The target was a YCII-related domain-containing protein from an Alphaproteobacteria bacterium.

Target sequence: MYVLFGVKTDDIEEANKWLEELLCERSQGRHNEYVGEYYKFGGFSGETVKLCSGTTEDEEGDYPTDEDHPDWALLVFLDDTAEDSARLKALEARPDRFEKLRANRYEDDERDGS

Starting minibinder: MSEEEKITYREARAILKFILRRFLKGLSKREIRIAIKEVMEILQRRGFSRSLLRDMVQSVMYEVGDEEFERR

Predicted complex (target, then binder):
């Protein structure tokens, strides 16, 4: 499933430190031509956590990274997350720093028939 | 009550990855963003919620962009 959190600070470096401390992991600073600069937790497969700006720029100005939540300076996206994920539970345990905005499940894998 | 427009999440994700890799490569960020919105509207009519599609688009853009970074 996908989960989206808003971060209760506008300082991305502070947010990254909050996440590294909370998750007991080091992030990787990454650059991607489609989404810009972000911090990534997790590896080559499975669950990932991404800290990014709530504002994206193009050649004509700024627009919200997520149009449904335009007022957040910083967002955290969880991809490929299980319902019992330790990272998800850790974020849910800190509503003073992270506010859960959205969770989306999908039933796409017919091979998992169980 | 009809499922004539329904496609799977895997199919929708594969379509988006194909479009981004094949048809949108080399376009400006603005042109890509506009094209992606049009794809999302088509997929919404095929049975996906807008919020799920936003999450899927974000996931695909990170994945495809990271692949290009690692091509070294």
């Amino acid at each position: 499933m996908y989960v989206l959190f808003g971060v209760k600070t506008d300082d991305i470096e502070e947010a990254n430190k909050w996440l590294e401390e909370l998750l007991c992991e080091r992030s990787q600073g990454r650059h991607n031509e489609y989404v810009g600069e972000y911090y990534k937790f997790g590896g080559f497969s499975g669950e990932t956590v991404k800290l990014c700006s709530g504002t994206t720029e193009d050649e004509e100005g700024d627009y919200p990274t997520d149009e449904d939540h335009p007022d957040w300076a910083l967002l955290v996206f969880l991809d490929d997350t299980a319902e019992d994920s330790a990272r998800l539970k850790a974020l849910e345990a800190r509503p003073d720093r992270f506010e859960k905005l959205r969770a989306n499940r999908y039933e796409d894998d017919e091979r998992d028939g169980s | 009550m009809s499922e004539e427009e329904k496609i799977t999440y895997r199919e929708a994700r594969a379509i988006l990855k194909f479009i981004l890799r094949r048809f949108l490569k080399g376009l400006s960020k603005r042109e890509i963003r506009i094209a992606i919105k049009e794809v999302m509207e088509i997929l919404q009519r095929r049975g996906f919620s807008r919020s799920l599609l936003r999450d899927m688009v974000q996931s695909v853009m990170y994945e495809v962009g990271d692949e290009e970074f690692e091509r070294r």

All structures and binding effects described here were predicted by computation, and none was measured in an experiment.

## Trial 1: Glu11Asp + Leu20Phe

In the binder's first helix, Glu11 had no stable target contact, while Leu20 rested against target Tyr34. The pair was predicted to be neutral, so the starting design remained the reference, the best design so far. Phe20 still lay against Tyr34 and added a backbone hydrogen bond to it, but neither this nor the contacts gained elsewhere brought a net benefit.

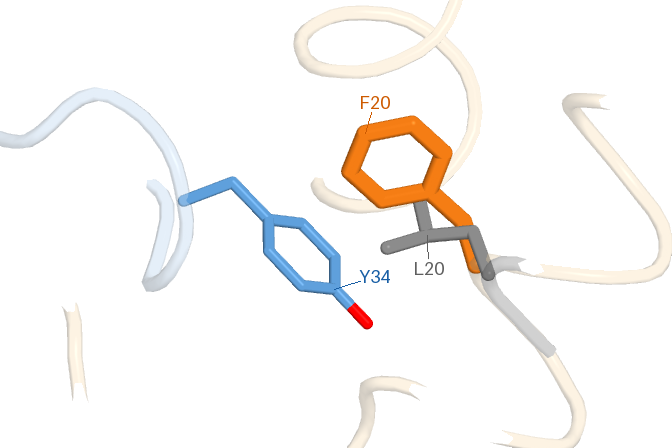
Leu20Phe beside target Tyr34, with the old side chain in gray, the new one in orange and the target in blue. Only one of the repeated predictions is pictured each time, with dashes for its possible hydrogen bonds; some don't hold up in repeat predictions, and the text doesn't count them.

## Trial 2: Asp55Met + Tyr62Arg

On binder helix 3, Asp55 formed a salt bridge with target Arg102, hydrogen-bonded to Asn104 and touched Tyr2. Binder Tyr62 lay against target Val35, Tyr38 and Lys50. The double mutant ranked worse and was dropped. Both new side chains packed more widely, but the polar bonds at position 55 vanished, as did backbone hydrogen bonds to target Asn32. Extra packing probably could not replace those bonds, and arginine may have been a poor neighbor for the positive Lys50.

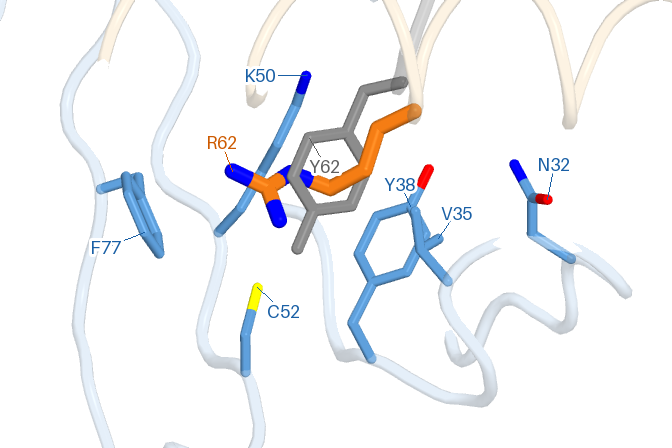
Tyr62Arg among target Asn32, Val35, Tyr38, Lys50, Cys52 and Phe77.

## Trial 3: Glu70Asn

Near the end of binder helix 3, Glu70 formed a salt bridge with target Arg30. The mutation was predicted to be tolerated, leaving the reference unchanged. Asn70 hydrogen-bonded to the same arginine, suggesting that a negative charge was unnecessary here.

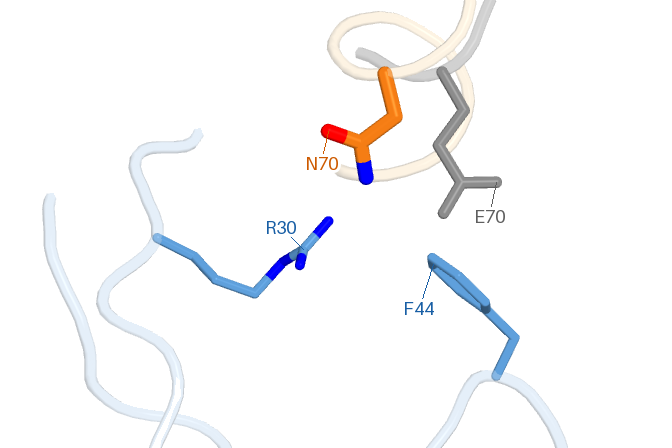
Glu70Asn with target Arg30 and Phe44.

## Trial 4: Tyr9Arg + Met56Trp

Tyr9, in binder helix 1, hydrogen-bonded to target Tyr2 and sat against both Tyr2 and Tyr106. Binder Met56, in helix 3, only grazed Tyr2. The modelled interface deteriorated, and the pair was discarded. Arg9 kept only the Tyr106 contact, and although Trp56 reached both tyrosines, binder Leu52 lost touch with Tyr2. Removing the ring at position 9 or crowding the site with tryptophan could each have been responsible.

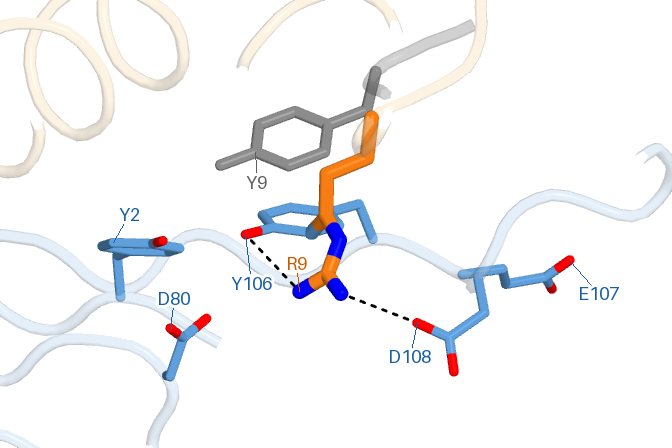
Tyr9Arg near target Tyr2, Tyr106 and Asp108.

## Trial 5: Lys37Tyr

Lys37, on binder helix 2, made a salt bridge with target Glu67. The tyrosine variant ranked about level with the reference and was not kept. Tyr37 leaned on Glu67 and hydrogen-bonded to it, which may have made up for the lost charge pair.

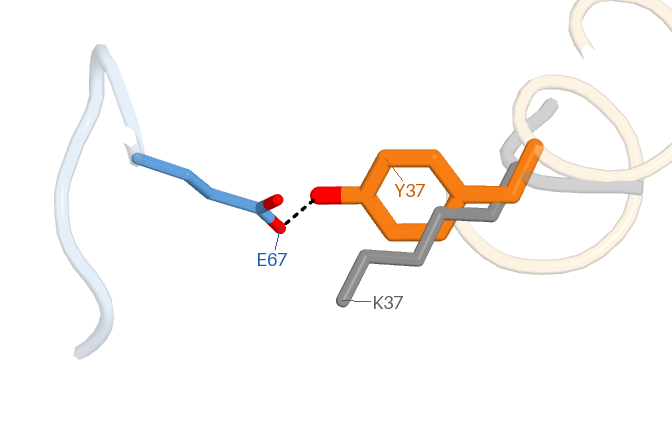
Lys37Tyr next to target Glu67.

## Trial 6: Ile32Phe + Ser51Leu + Leu52Gln + Asp66Glu

Binder Ile32, in helix 2, touched target Tyr34. In helix 3, Ser51 hydrogen-bonded to target Asn104, and Leu52 nestled among target Tyr2, Asn104 and Tyr106. Binder Asp66 formed salt bridges with target Arg30 and Lys40 and hydrogen bonds with Asn32 and Tyr38.

The combination was predicted to be severely damaging and was rejected. Phe32 still met Tyr34, but Leu51 lost the Asn104 bonds, Gln52 retained only Tyr106, and Glu66 gave up Lys40 and Asn32. Binder Tyr9 and Ser59 also lost hydrogen bonds. Helix 3 was probably disturbed at both ends, though no single mutation could be blamed.

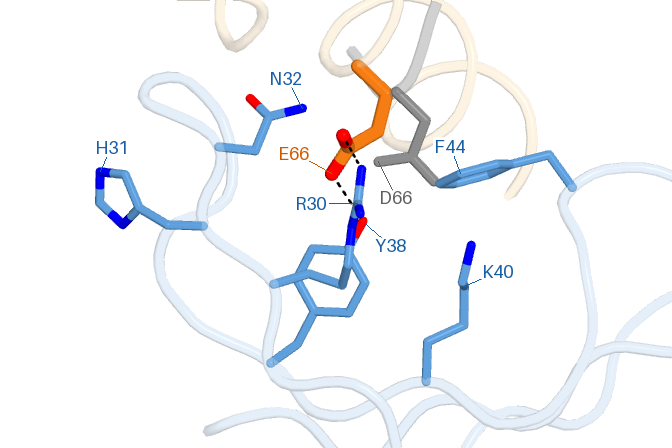
Binder Asp66Glu with target Arg30, Asn32, Tyr38, Lys40 and Phe44.

## Trial 7: Lys29His + Tyr62Glu

Binder Lys29, in helix 2, touched target Asp58 and made a backbone hydrogen bond to Glu59. Binder Tyr62 covered target Val35, Tyr38 and Lys50. These mutations were expected to hurt, so the reference stood. His29 kept the backbone bond but traded Asp58 for target Glu33 and Tyr34. Glu62 gained a salt bridge to Lys50, yet lost Val35 and sat near the negative target Asp79. Repulsion and reduced hydrophobic contact may have outweighed the new bridge.

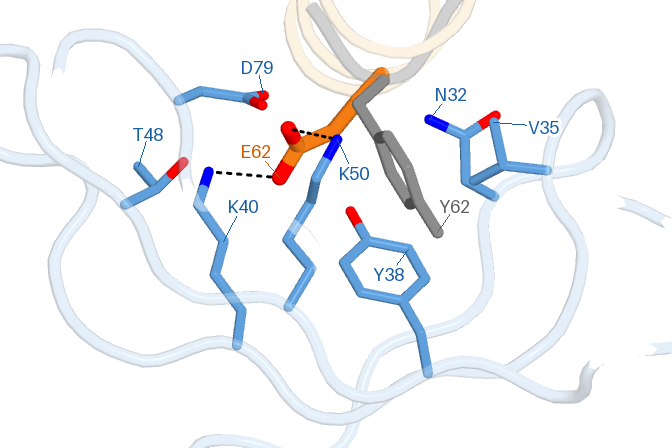
Tyr62Glu among target Val35, Tyr38, Lys50 and Asp79.

## Trial 8: Arg10Tyr

In binder helix 1, Arg10 lay close to another positive residue, target Arg111. Replacing it was predicted to be neutral, and the reference stayed. Tyr10 contacted target Asp108 and Asp109 and hydrogen-bonded to the latter. The contacts did not explain why this apparently better match gained nothing.

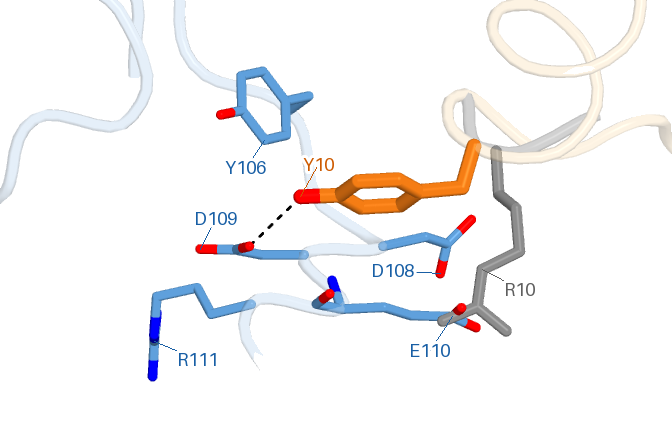
Arg10Tyr beside target Asp108, Asp109 and Arg111.

## Trial 9: Tyr62Phe + Phe69Glu

Binder Tyr62 sat against target Val35, Tyr38 and Lys50, while Phe69, farther along helix 3, only brushed target Arg30 and His31. The modelled interface improved, and this design became the reference. Phe62 preserved the tyrosine's contacts and added target Phe77, while Glu69 settled against target His31 and Asn32. A ring without the hydroxyl probably suited this largely hydrophobic patch, although Glu69 could also have supplied the gain.

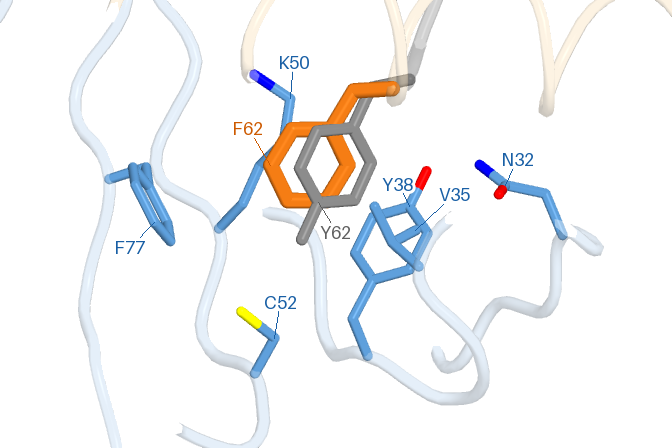
Tyr62Phe with target Val35, Tyr38, Lys50, Cys52 and Phe77.

## Trial 10: Tyr9His + Glu11Gln + Leu24Met + Phe48Ile

Binder Tyr9 touched target Tyr2 and Tyr106 and hydrogen-bonded to the former. Glu11 and Leu24 in binder helix 1, and Phe48 in a loop, had no lasting target contacts. The set was predicted to be advantageous, and all four mutations were carried forward.

His9 retained the old interactions and added packing and a hydrogen bond with target Asp108, while binder Met56 now rested on Tyr2. The other three new residues still made no stable contact. The smaller polar ring was a plausible contributor, but indirect effects of the others could not be excluded.

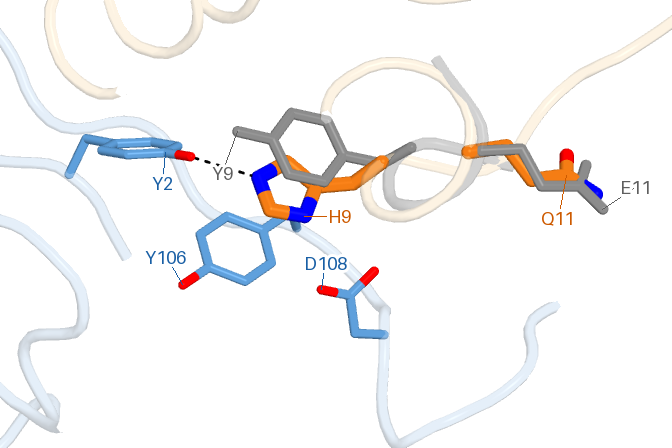
Tyr9His and Glu11Gln with target Tyr2, Tyr106 and Asp108.

## Trial 11: Arg54Lys + Ser59His

On binder helix 3, Arg54 contacted target Glu67 and formed a salt bridge with Asp68. Binder Ser59 touched target Tyr2 and hydrogen-bonded to Asp79. The ranking hardly moved, and neither mutation was kept. Lys54 preserved the bridge but lost Glu67. His59 spread over target Tyr2, Phe77, Leu78 and Asp79, bonding instead to the Leu78 backbone. Gains and losses may have roughly cancelled.

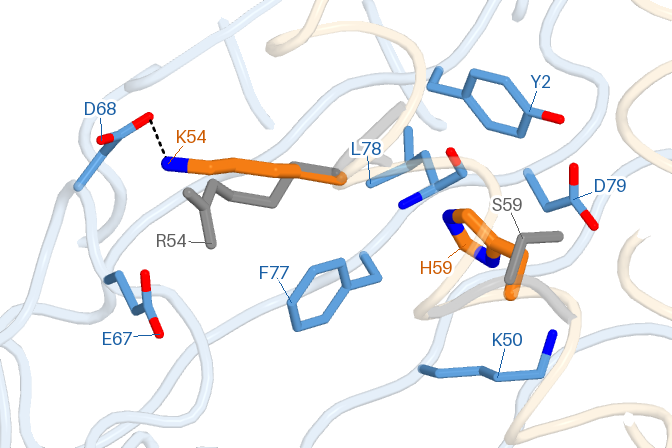
Arg54Lys and Ser59His with target Tyr2, Glu67, Asp68, Phe77, Leu78 and Asp79.

## Trial 12: Met61Pro

Met61, midway along binder helix 3, leaned on target Tyr34. The proline variant ranked far worse and was discarded. Pro61 scarcely reached the target, and the hydrogen bonding of binder Ser51 shifted from target Asn104 to Tyr106. Proline lacks the amide hydrogen that a helix needs, so a distorted helix was a likely cause of such distant changes.

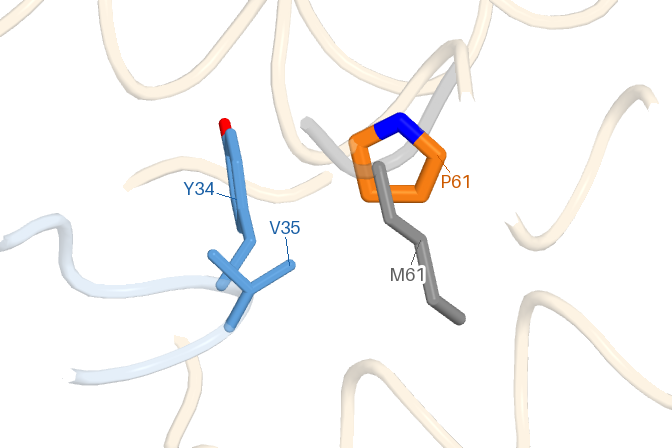
Met61Pro beside target Tyr34 and Val35.

## Trial 13: Phe18Asp + Glu70Ala

Binder Phe18, in helix 1, had no persistent target contact, whereas binder Glu70 paired with target Arg30. The mutations were predicted to be tolerated, without displacing the reference. Neither new residue engaged the target. Together with Glu70Asn, this suggested that the salt bridge contributed little.

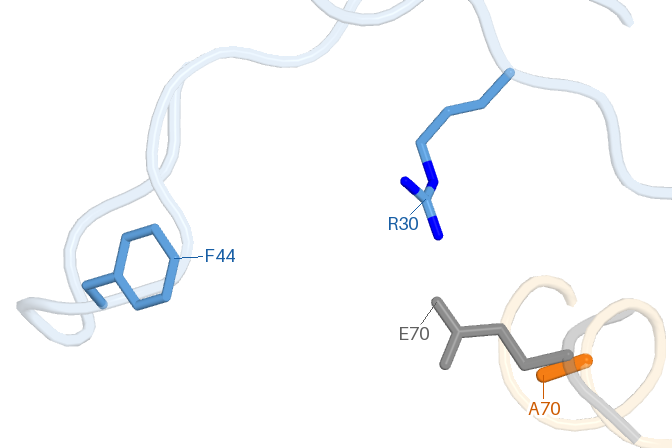
Glu70Ala with target Arg30 and Phe44.

## Trial 14: Glu3Tyr + Ser59His + Phe62Met + Val64Ile

Glu3, in the binder's opening loop, made no stable contact, and Val64 in helix 3 only skimmed target Tyr34. Binder Ser59 engaged target Tyr2 and Asp79, while Phe62 lay against target Val35, Tyr38, Lys50 and Phe77. The modelled interface deteriorated sharply, and the reference held.

Tyr3 and Ile64 had no lasting contacts, His59 lacked the Asp79 hydrogen bond, and Met62 exchanged Phe77 for target Cys52. Binder His9 and Asp66 also lost hydrogen bonds. Because Ser59His had been tolerated in trial 11, loss of the ring at position 62 was the leading suspect, though it was not tested alone.

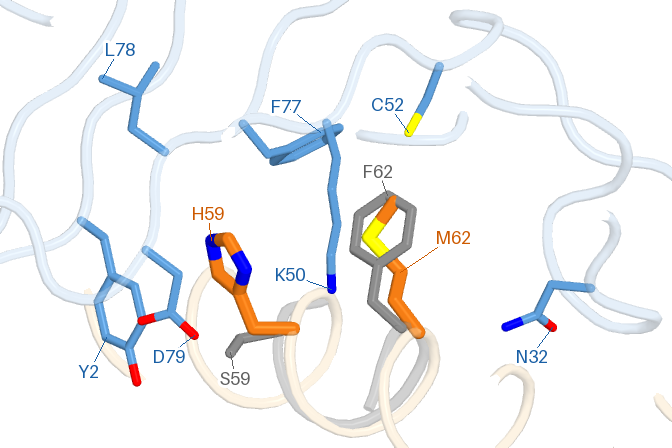
Phe62Met and Ser59His with target Tyr2, Lys50, Cys52, Phe77 and Asp79.

## Trial 15: Ile19Ala

Ile19, in binder helix 1, had no sustained contact with the target. Shortening it was predicted to be beneficial, and the mutant became the reference. Ala19 made no contact either, but binder Lys29 now touched target Glu33 and Tyr34, and binder Asp66 rested against target Tyr38. Binder Leu20, meanwhile, lost Tyr34. The helices may have settled differently, although the contacts offered no direct explanation.

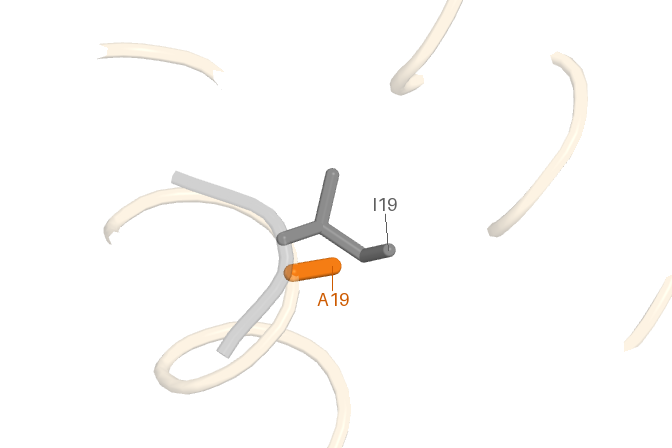
Ile19Ala, with no target residue near enough to be drawn.

## Trial 16: Ser49Ala + Gln58Tyr

Binder Ser49, in the loop before helix 3, grazed target Asn104, and Gln58 within that helix touched target Phe77. This pair was predicted to be deleterious and was dropped. Ala49 had no stable contact. Tyr58 kept Phe77, reached target Thr65 and Asp66, and hydrogen-bonded to the Thr65 backbone. However, target Asp68 lost its salt bridge to binder Arg50 and its packing with binder Arg54, so the bulky ring may have disturbed the fit against that target loop.

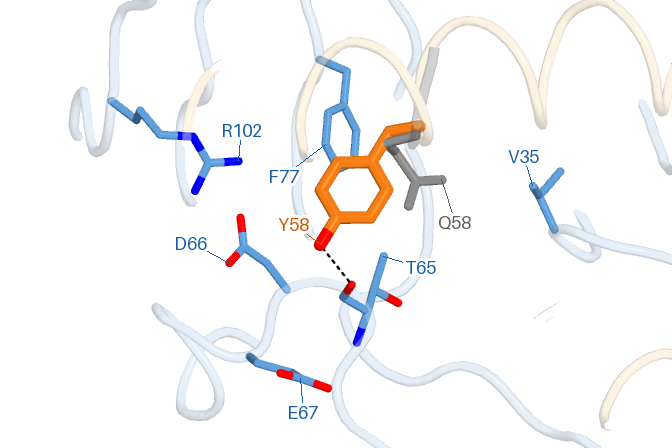
Gln58Tyr with target Thr65, Asp66, Glu67 and Phe77.

## Trial 17: Thr8Asn + Asp55Val

Binder Thr8, just before helix 1, had no lasting target contact. Binder Asp55 touched target Tyr2, formed a salt bridge with Arg102 and hydrogen-bonded to Asn104. The mutations were expected to hurt badly and were not kept. Asn8 made no stable contact, Val55 retained only Tyr2, and binder His9 lost its hold on that tyrosine. As in trial 2, a hydrophobic residue at position 55 removed both polar bonds, making their loss the likeliest cause.

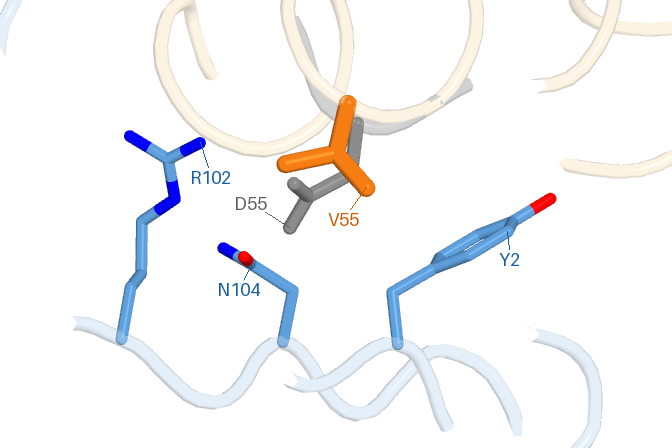
Asp55Val with target Tyr2, Arg102 and Asn104.

## The best design and what the predictions favored

The best design came from trial 15 and ranked far better than the start, with a confidently predicted interface. It carried Tyr9His + Glu11Gln + Ile19Ala + Leu24Met + Phe48Ile + Tyr62Phe + Phe69Glu.

Final sequence: MSEEEKITHRQARAILKFALRRFMKGLSKREIRIAIKEVMEILQRRGISRSLLRDMVQSVMFEVGDEEEERR

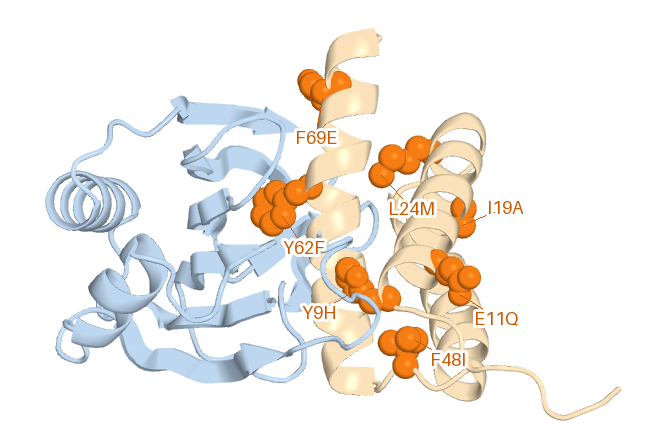
The whole final complex, with the target in pale blue, the binder in pale orange and side chains that differ from the start as orange spheres.

The predictions favored an intact helix 3 that combined hydrophobic packing with specific polar bonds. At binder position 62 they preferred an aromatic ring, with phenylalanine lying against target Val35, Tyr38, Lys50, Cys52 and Phe77. At position 55 they preferred aspartate, facing target Arg102 and Asn104. In helix 1, position 9 appeared to suit a ring able to hydrogen-bond to target Tyr2, such as histidine. All three preferences were inferred from trials with several mutations.

The best design also retained binder Ser51 and Leu52 against target Asn104, and binder Asp66 against target Arg30, Asn32 and Tyr38. Hydrophobic binder residues 24, 32 and 61 met target Tyr34, while basic residues 33, 37, 50 and 54 paired with target Asp58, Glu67 and Asp68. Binder positions 10, 37 and 70 tolerated the substitutions tried, and alanine was favored over isoleucine at position 19 despite making no contact.

The predictions argued against proline within helix 3. They also disfavored designs with a hydrophobic residue at binder position 55, a charged or flexible one at 62, or added bulk at 56 or 58 that came at the expense of existing contacts.